The starting design is a 113-residue nanobody that sits against a strand and the adjoining loop of its target, the endoribonuclease YbeY from Gemmatimonadota. All structures, and the effect of every swap, are inferred from computational predictions rather than measured.

Target sequence: MLMGVARRVLAWERAPAGSRVEITLLSAAAMRRLNRRATGRRGLTDVIAYALPQPDGRLVGDVYICPAAAARVARNGVGMNEELMRLAVHGTLHVLGYDHPESARRTRSAMWRLQERYVQRLVRSRR

Starting nanobody: QVQLQESGGGLVQPGGSLRLSCAASGTDLSRHPMGWYRQAPGKERELVASINMIGATAYAESVEGRFTISRDNVKNTLYLQMNSLKPEDTAMYYCRDFYHGSWGQGTQVTVSS

Predicted starting complex, target first:
């Protein structure tokens, strides 16, 4: 399911052929370890994304998602599947080089608007 | 300000080896992707090797098995070990900080018989 989400975002963004994003679900403990290793921070986070630039121009990266952290912040009325889908879209956009502020202004960023547009496309295609 | 300074280039015979260094300041190169590019005369710059913050690497097909990218986080320095050098490896070599988009001034590698 989530690998299909990443593939659709890559296609919508017209990523070069052979581009890929691997999605891995982590326990809270594993995510804390990864976050410390990757960022030096000790806390729990819901998603971490890494890009690895390719000499042939392909977009390659990894997205790590912690469902336990996602469950804590899932919005009222939004199912866990939609929230996981949102995180997969979010991480894939980071691999593609999009960024956003870390503050409350995040939800007004261009990346957030694009993310939500893609999430809505995915939700509609499942109806 | 990010500053990148390449060194280690020179003249070498085919089959020889060189190690390039890129000393970085104003950035922690262990926290984001870094890469080595090269530019031969009349050609575009091409990415030959990259490394990300968790140590994953990628190589151009033309250098895979011969070049090794690495970094020393204590010295904040990126390396390119180049073995089995060929005349077609002749180029100006640049390191790049993908997060800031910064370039060094380059170091010349010349492989000639």
């Amino acid at each position: 399911m989530l690998m299909g989400v990443a593939r659709r975002v890559l296609a919508w963004e017209r990523a070069p052929a052979g581009s890929r994003v691997e999605i891995t679900l982590l326990s809270a403990a594993a995510m804390r370890r990864l976050n410390r290793r990757a960022t030096g921070r000790r806390g729990l986070t819901d998603v971490i994304a890494y890009a690895l630039p390719q000499p042939d121009g392909r977009l390659v990266g990894d997205v790590y998602i912690c469902p336990a952290a996602a469950a804590r912040v899932a919005r009222n009325g939004v199912g866990m599947n939609e929230e996981l889908m949102r995180l997969a879209v979010h991480g894939t956009l980071h691999v593609l080089g999009y960024d956003h502020p870390e503050s409350a202004r995040r939800t007004r960023s261009a990346m957030w608007r694009l993310q939500e547009r893609y999430v809505q496309r995915l939700v509609r295609s499942r109806r | 300000q990010v500053q990148l300074q390449e060194s280690g280039g020179g003249l070498v015979q085919p089959g020889g080896s060189l190690r390039l260094s890129c000393a970085a300041s104003g950035t922690d190169l262990s926290r984001h992707p870094m890469g080595w590019y090269r530019q031969a005369p009349g050609k575009e710059r091409e990415l030959v090797a990259s490394i990300n913050m968790i140590g994953a690497t990628a190589y151009a097909e033309s250098v895979e098995g011969r070049f090794t990218i690495s970094r020393d986080n204590v010295k904040n320095t990126l390396y390119l070990q180049m073995n089995s050098l060929k005349p077609e490896d002749t180029a100006m070599y640049y390191c790049r900080d993908f997060y800031h988009g910064s370039w060094g001034q380059g170091t010349q590698v010349t492989v000639s018989s």

Residues are numbered sequentially along each chain, without an antibody numbering scheme. CDR2 supplies most of the contacts: Met53 and Ile54 rest on target Tyr50, Asn52 and Ala58 meet target Leu52, and Ser50 lies against target Pro53 and hydrogen-bonds to its backbone. Pro33 of CDR1 and Phe98 of CDR3 touch the same proline. From the framework, Leu47 spans target Pro53, Gln54 and Pro55, and Ala60 also reaches Pro55.

Round 1 introduces Phe98Gln, replacing the aromatic ring that lies against target Pro53. With this swap, the nanobody is predicted to end up binding about as well as before, and the starting design is kept. Gln98 still touches the proline, which suggests that this contact does not require a ring.

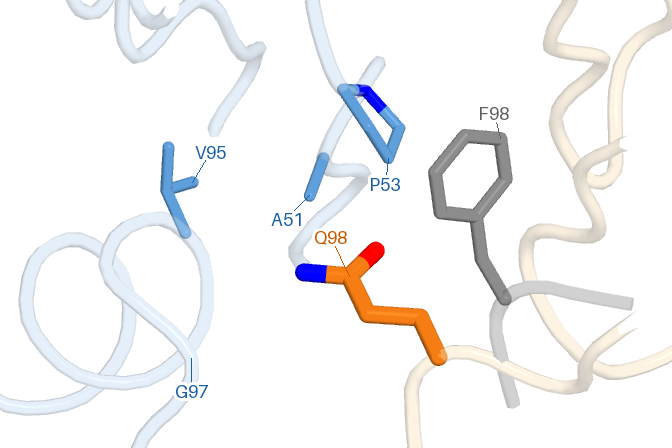
Phe98Gln is shown with the old side chain in gray, the new one in orange, and target Ala51, Pro53, Val95 and Gly97 in blue. These views use one predicted model apiece and draw its polar contacts as dashes; the discussion ignores those that don't recur across predictions.

Round 2 makes Tyr59Gln in CDR2, where the tyrosine only grazes target Pro55. The predicted effect on binding is negligible, so the swap is not carried forward. The glutamine makes the same marginal contact, and the position probably contributes little.

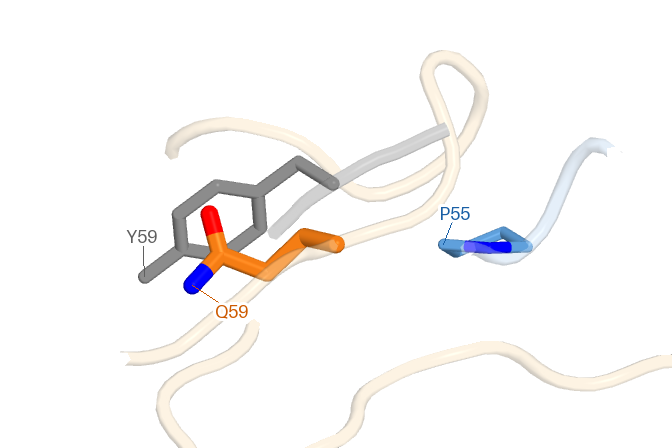
Tyr59Gln is shown with target Pro55.

Round 3 combines Ile51Lys/Thr57Val, at two CDR2 positions that merely brush target Leu52. Following these swaps, the nanobody is expected to bind about as tightly as the starting design, which stays in place. Lys51 has no lasting target contact, and Val57 remains peripheral. Nearby, binder Asn52 gains a hydrogen bond to the backbone of target Ala51, and binder Ala56 meets target Leu52, but these additions bring no evident net benefit.

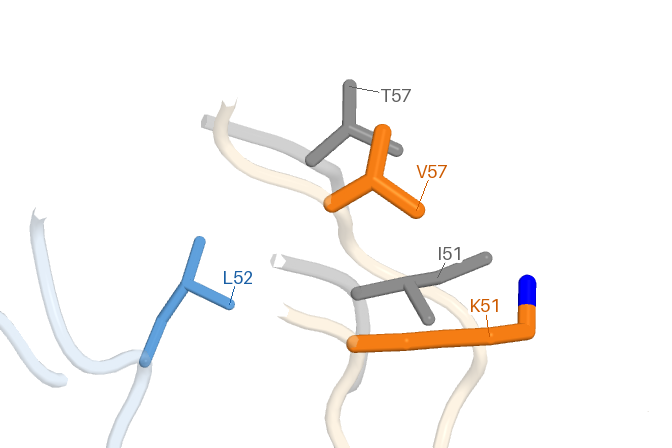
Ile51Lys/Thr57Val is shown with target Leu52.

In round 4 it is Thr57Asn that is evaluated, again at the fringe of target Leu52. The result is modelled as about as tight a binder as the starting design and is not kept. Asn57 skims the leucine just as threonine and valine do, so polarity seems to matter little here.

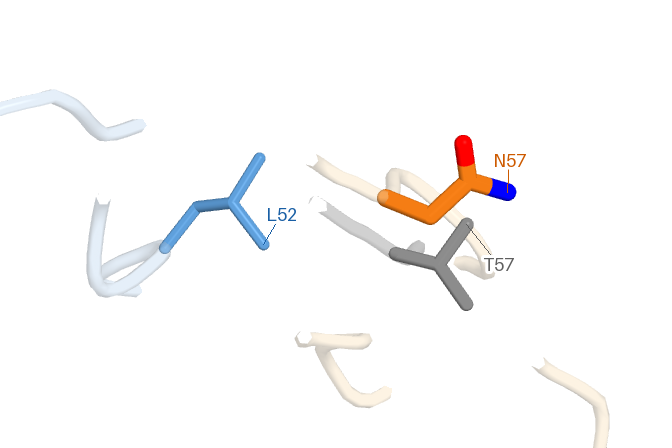
Thr57Asn is shown with target Leu52.

Round 5 tries Ile51Tyr/Asn52Tyr. Binder Ile51 hardly reaches target Leu52, whereas Asn52 sits against it. The variant ends up with far worse predicted binding than the starting design. It cannot be placed reliably on the target, so its contacts are unknown. Two added aromatic rings may crowd CDR2, although their effects cannot be separated.

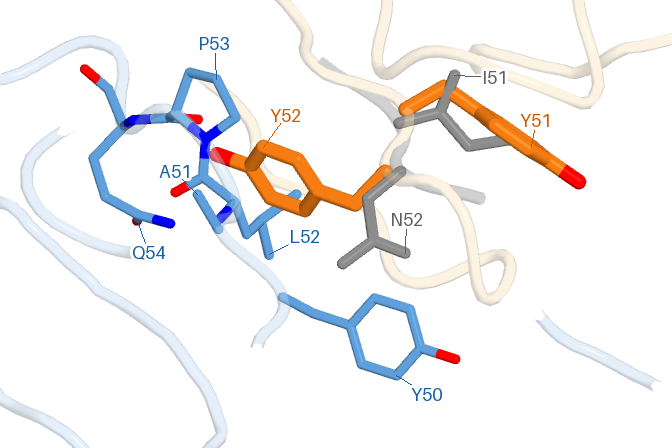
Ile51Tyr/Asn52Tyr is overlaid on the earlier design's pose, with target Tyr50 through Gln54.

Round 6 makes Asn52Met/Phe98Val, changing residues that touch target Leu52 and Pro53, respectively. The predicted effect on binding is strongly unfavorable, and no dependable arrangement of the complex emerges. Methionine lacks asparagine's compact polar amide, while valine is shorter than either phenylalanine or the tolerated glutamine. Either change could be responsible.

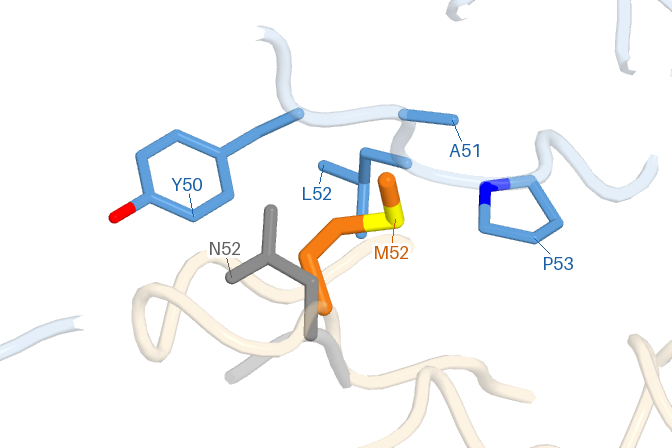
Asn52Met is overlaid on the earlier design's pose, with target Tyr50 through Pro53.

Round 7 introduces Ser50Arg/Thr57Ser. Binder Ser50 touches target Pro53 and bonds to its backbone, while Thr57 lies at the margin of target Leu52. Following these swaps, the nanobody is expected to bind far less tightly, and its position becomes uncertain. Since binder position 57 has accepted other residues, the likelier cause is the long, charged arginine in a space that held a serine.

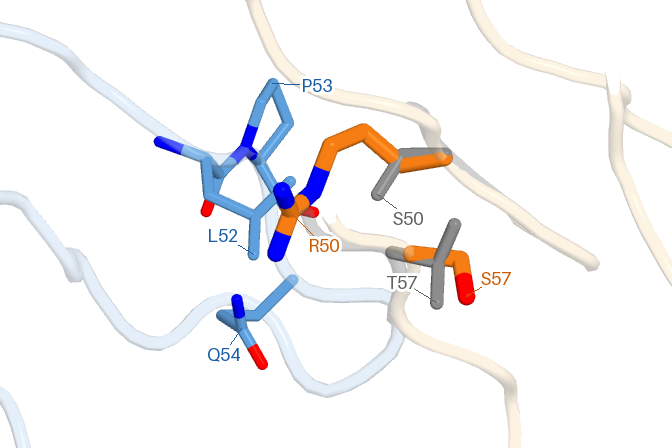
Ser50Arg/Thr57Ser is overlaid on the earlier design's pose, with target Leu52, Pro53 and Gln54.

Round 8 evaluates Ile51Val/Asn52Glu, altering a faint contact and a firm one with target Leu52. The result is modelled as a far looser binder than the starting design, with no trustworthy placement. Valine is a conservative replacement, so suspicion falls on glutamate, whose charge would be costly to bury beside a leucine. All three pairs that remove binder Asn52 have fared badly, though none isolates it.

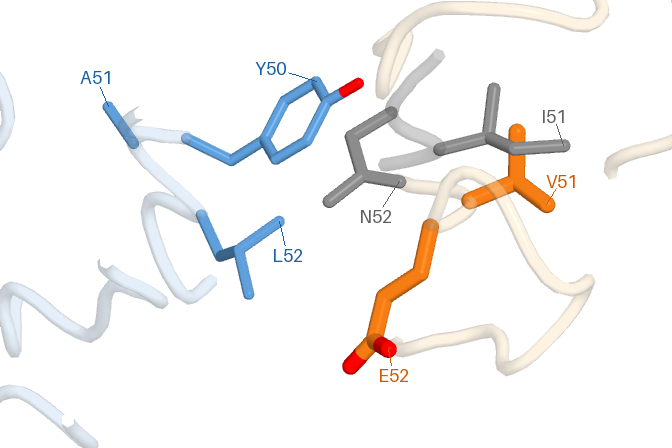
Ile51Val/Asn52Glu is shown with target Tyr50, Ala51 and Leu52.

Round 9 makes Pro33Arg in CDR1, where the binder's proline rests against target Pro53. With this swap alone, predicted binding ends up far worse, and the starting design remains the best design so far. The new contacts cannot be read with confidence. A compact, rigid ring plausibly suits this nonpolar spot better than a long, flexible, charged side chain.

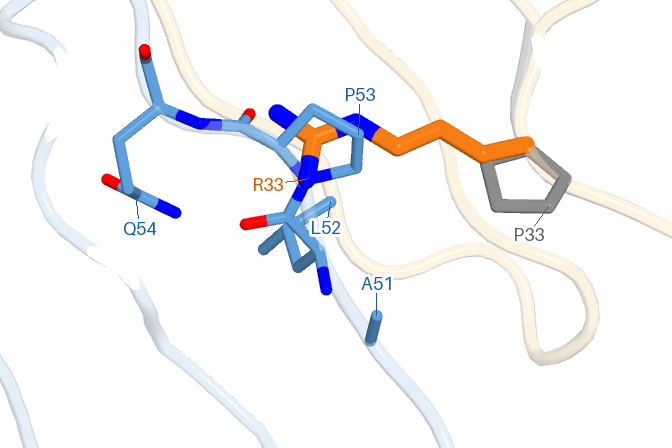
Pro33Arg is overlaid on the earlier design's pose, with target Ala51 through Gln54.

Round 10 combines Ser50Val/Phe98Tyr. Both old residues touch target Pro53, and the serine also bonds to its backbone. The predicted effect on binding is favorable, and this becomes the best design so far. Val50 and Tyr98 both stay against the proline, although the serine's hydrogen bond is gone and binder Leu47 loses its contact with that residue. Binder Asn52 and Tyr99 gain hydrogen bonds to the backbones of target Ala51 and Val95, respectively, and binder Ala56 meets target Leu52. The improvement may come from a small resettling that engages more of the target, but neither swap can be credited alone.

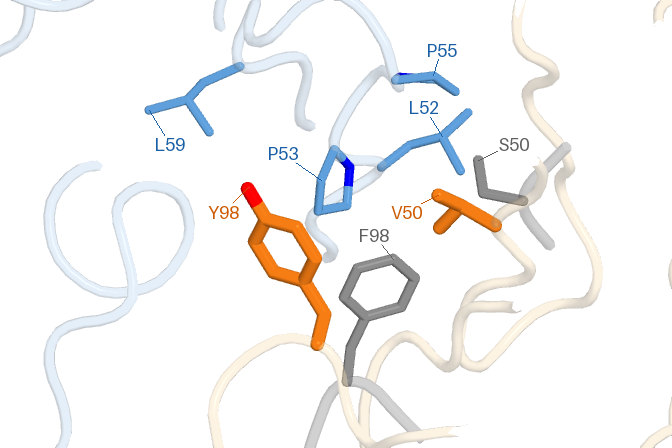
Ser50Val/Phe98Tyr is shown with target Leu52, Pro53, Pro55 and Leu59.

Round 11 applies Val50Lys/Ala56Trp to this new design, in which Val50 touches target Pro53 and Ala56 touches target Leu52. Following these swaps, the nanobody is expected to bind far less tightly, and it has no reliable docked position. Lysine echoes the earlier arginine, again suggesting that binder position 50 cannot house a long, charged side chain, but the bulky tryptophan could also obstruct the interface.

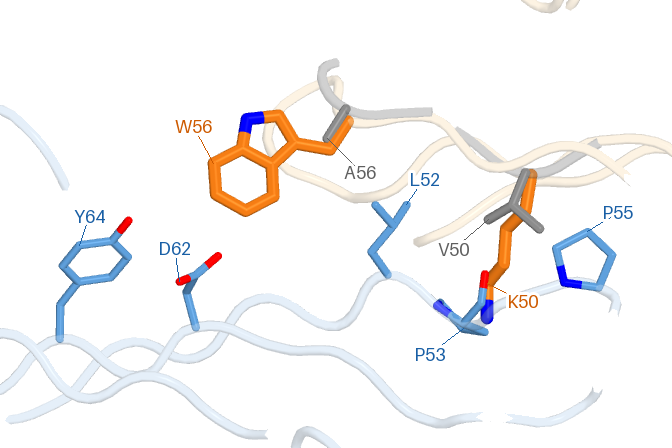
Val50Lys/Ala56Trp is overlaid on the earlier design's pose, with target Leu52, Pro53, Pro55, Asp62 and Tyr64.

In round 12 it is Asn52Phe that is evaluated. The asparagine lies against target Leu52 and bonds to the backbone of target Ala51. The variant is modelled as a far looser binder than the best design so far, and its placement is unresolved. This time the loss belongs to binder position 52 alone. Together with the tyrosine, methionine and glutamate variants, it suggests that the site needs a short amide able to bond to the target strand.

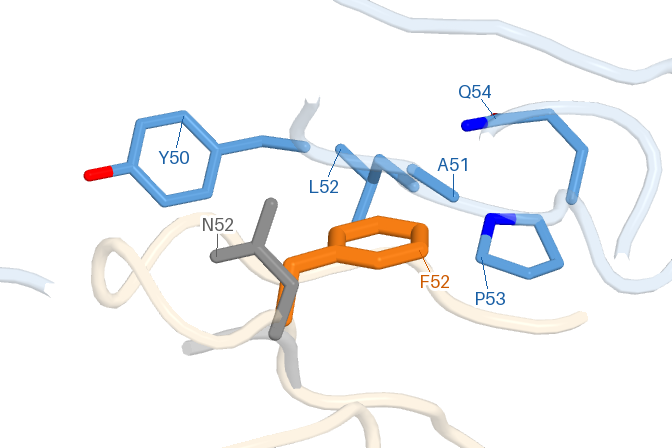
Asn52Phe is overlaid on the earlier design's pose, with target Tyr50 through Gln54.

Round 13 tries Pro33Met/Ala58Ile. Binder Pro33 now touches target Ala51 and Pro53, and Ala58 touches target Leu52. The nanobody ends up with far worse predicted binding and no clear seat on the target. Both replacements are hydrophobic but larger, so shape probably matters more than added nonpolar surface. Losing the proline may be enough, as in round 9, although the isoleucine cannot be excluded.

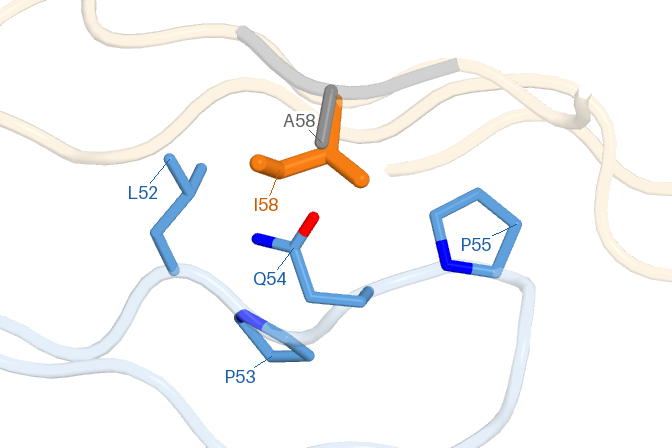
Ala58Ile is overlaid on the earlier design's pose, with target Leu52 through Pro55.

Round 14 makes Val50Thr/Ile54Pro, at residues that touch target Pro53 and Tyr50, respectively. The computed effect on binding is favorable, and both swaps join the best design so far. Thr50 now lies against target Leu52, while Pro54 keeps the contact with target Tyr50. Binder Leu47 regains target Pro53, Met53 reaches target Ala38, and Tyr98 reaches target Ala51. In exchange, binder Pro33 leaves target Pro53, and Tyr99 loses its bond to target Val95. Threonine offers a hydroxyl at about valine's size, and proline may stiffen CDR2, so either could underlie the gain.

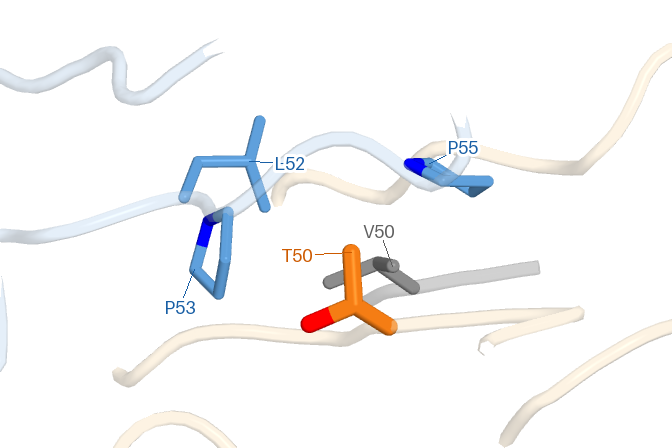
Val50Thr is shown with target Leu52, Pro53 and Pro55.

Round 15 introduces Met53Gln in CDR2, where the methionine touches target Ala38 and Tyr50. Following this swap, the nanobody is expected to bind more tightly, and it becomes the best design so far. Gln53 stays against the tyrosine but no longer meets the alanine, so the contacts do not explain the improvement. A polar amide may simply be better suited if the position is partly exposed to water.

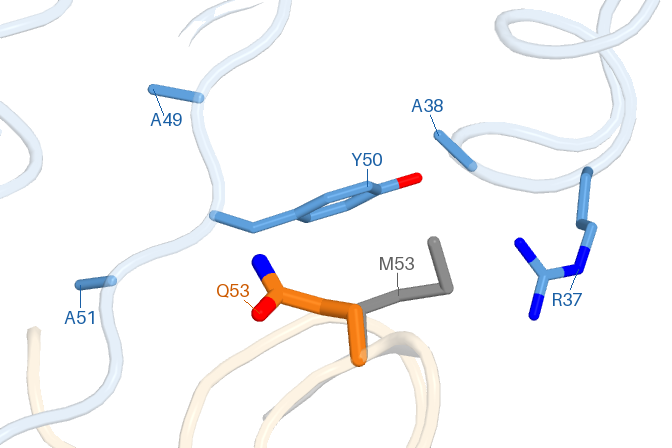
Met53Gln is shown with target Arg37, Ala38, Ala49, Tyr50 and Ala51.

Round 16 evaluates Thr50Ile, replacing the threonine that rests on target Leu52. The result is modelled as a far looser binder than the best design so far, without a credible bound arrangement, and is set aside. Loss of the hydroxyl is unlikely to be the whole explanation, because valine is accepted in round 10. Isoleucine is one carbon larger than valine, which points to a strict size limit, consistent with the arginine and lysine variants.

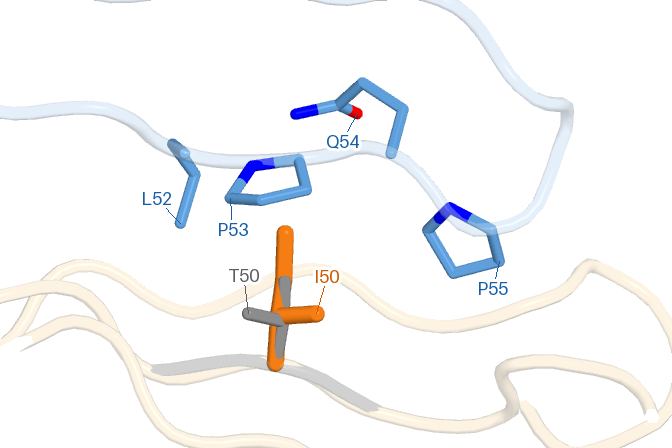
Thr50Ile is overlaid on the earlier design's pose, with target Leu52 through Pro55.

The best design overall is that of round 15, which carries Ser50Thr/Met53Gln/Ile54Pro/Phe98Tyr. It is predicted to bind far better than the starting nanobody, and its interface is modelled with confidence.

Final nanobody: QVQLQESGGGLVQPGGSLRLSCAASGTDLSRHPMGWYRQAPGKERELVATINQPGATAYAESVEGRFTISRDNVKNTLYLQMNSLKPEDTAMYYCRDYYHGSWGQGTQVTVSS

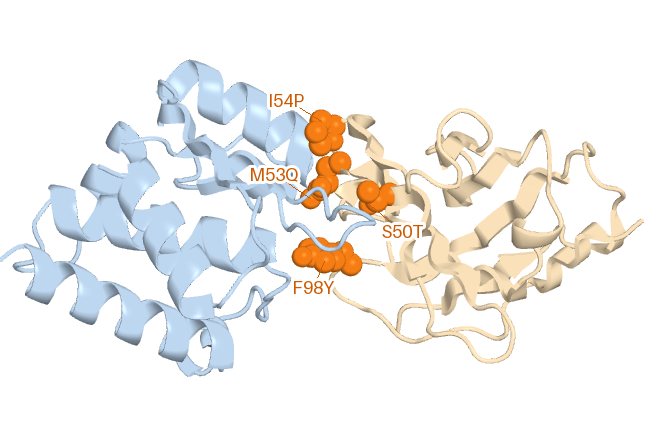
The final complex is shown with the target in pale blue, the binder in pale orange, and the side chains that differ from the start as orange spheres.

The predictions favor a binder that fits closely around target Tyr50 through Pro55 using compact side chains. At the center, they favor asparagine at binder position 52, bonding to the backbone of target Ala51, and a small, uncharged residue at position 50, with threonine in the best design. Binder Pro33 and Ala56 add close contacts with target Ala51 and Leu52, respectively. Binder Gln53 and Pro54 suit target Tyr50, while framework Leu47 and Ala60 cover the target loop around Pro55.

Beyond this center, the favored design uses larger residues capable of hydrogen bonding. Binder Tyr98 touches target Ala51 and Pro53 and bonds to the backbones of target Val95 and Gly97. Binder Tyr99 bonds to the backbone of target His94 and lies along target Gly97 through Asp99. Binder His100 bonds to target Asp99, and binder Arg31 to the backbone of target Thr39. Of these four positions only 98 is varied, so the importance of the others rests on their modelled contacts.

Swaps at the peripheral binder positions 57 and 59 appear to offer little. The predictions argue against replacing binder Asn52 or Pro33, and against anything larger than valine or threonine at position 50. Added bulk at binder positions 56 and 58 also looks risky, although that evidence comes only from paired swaps.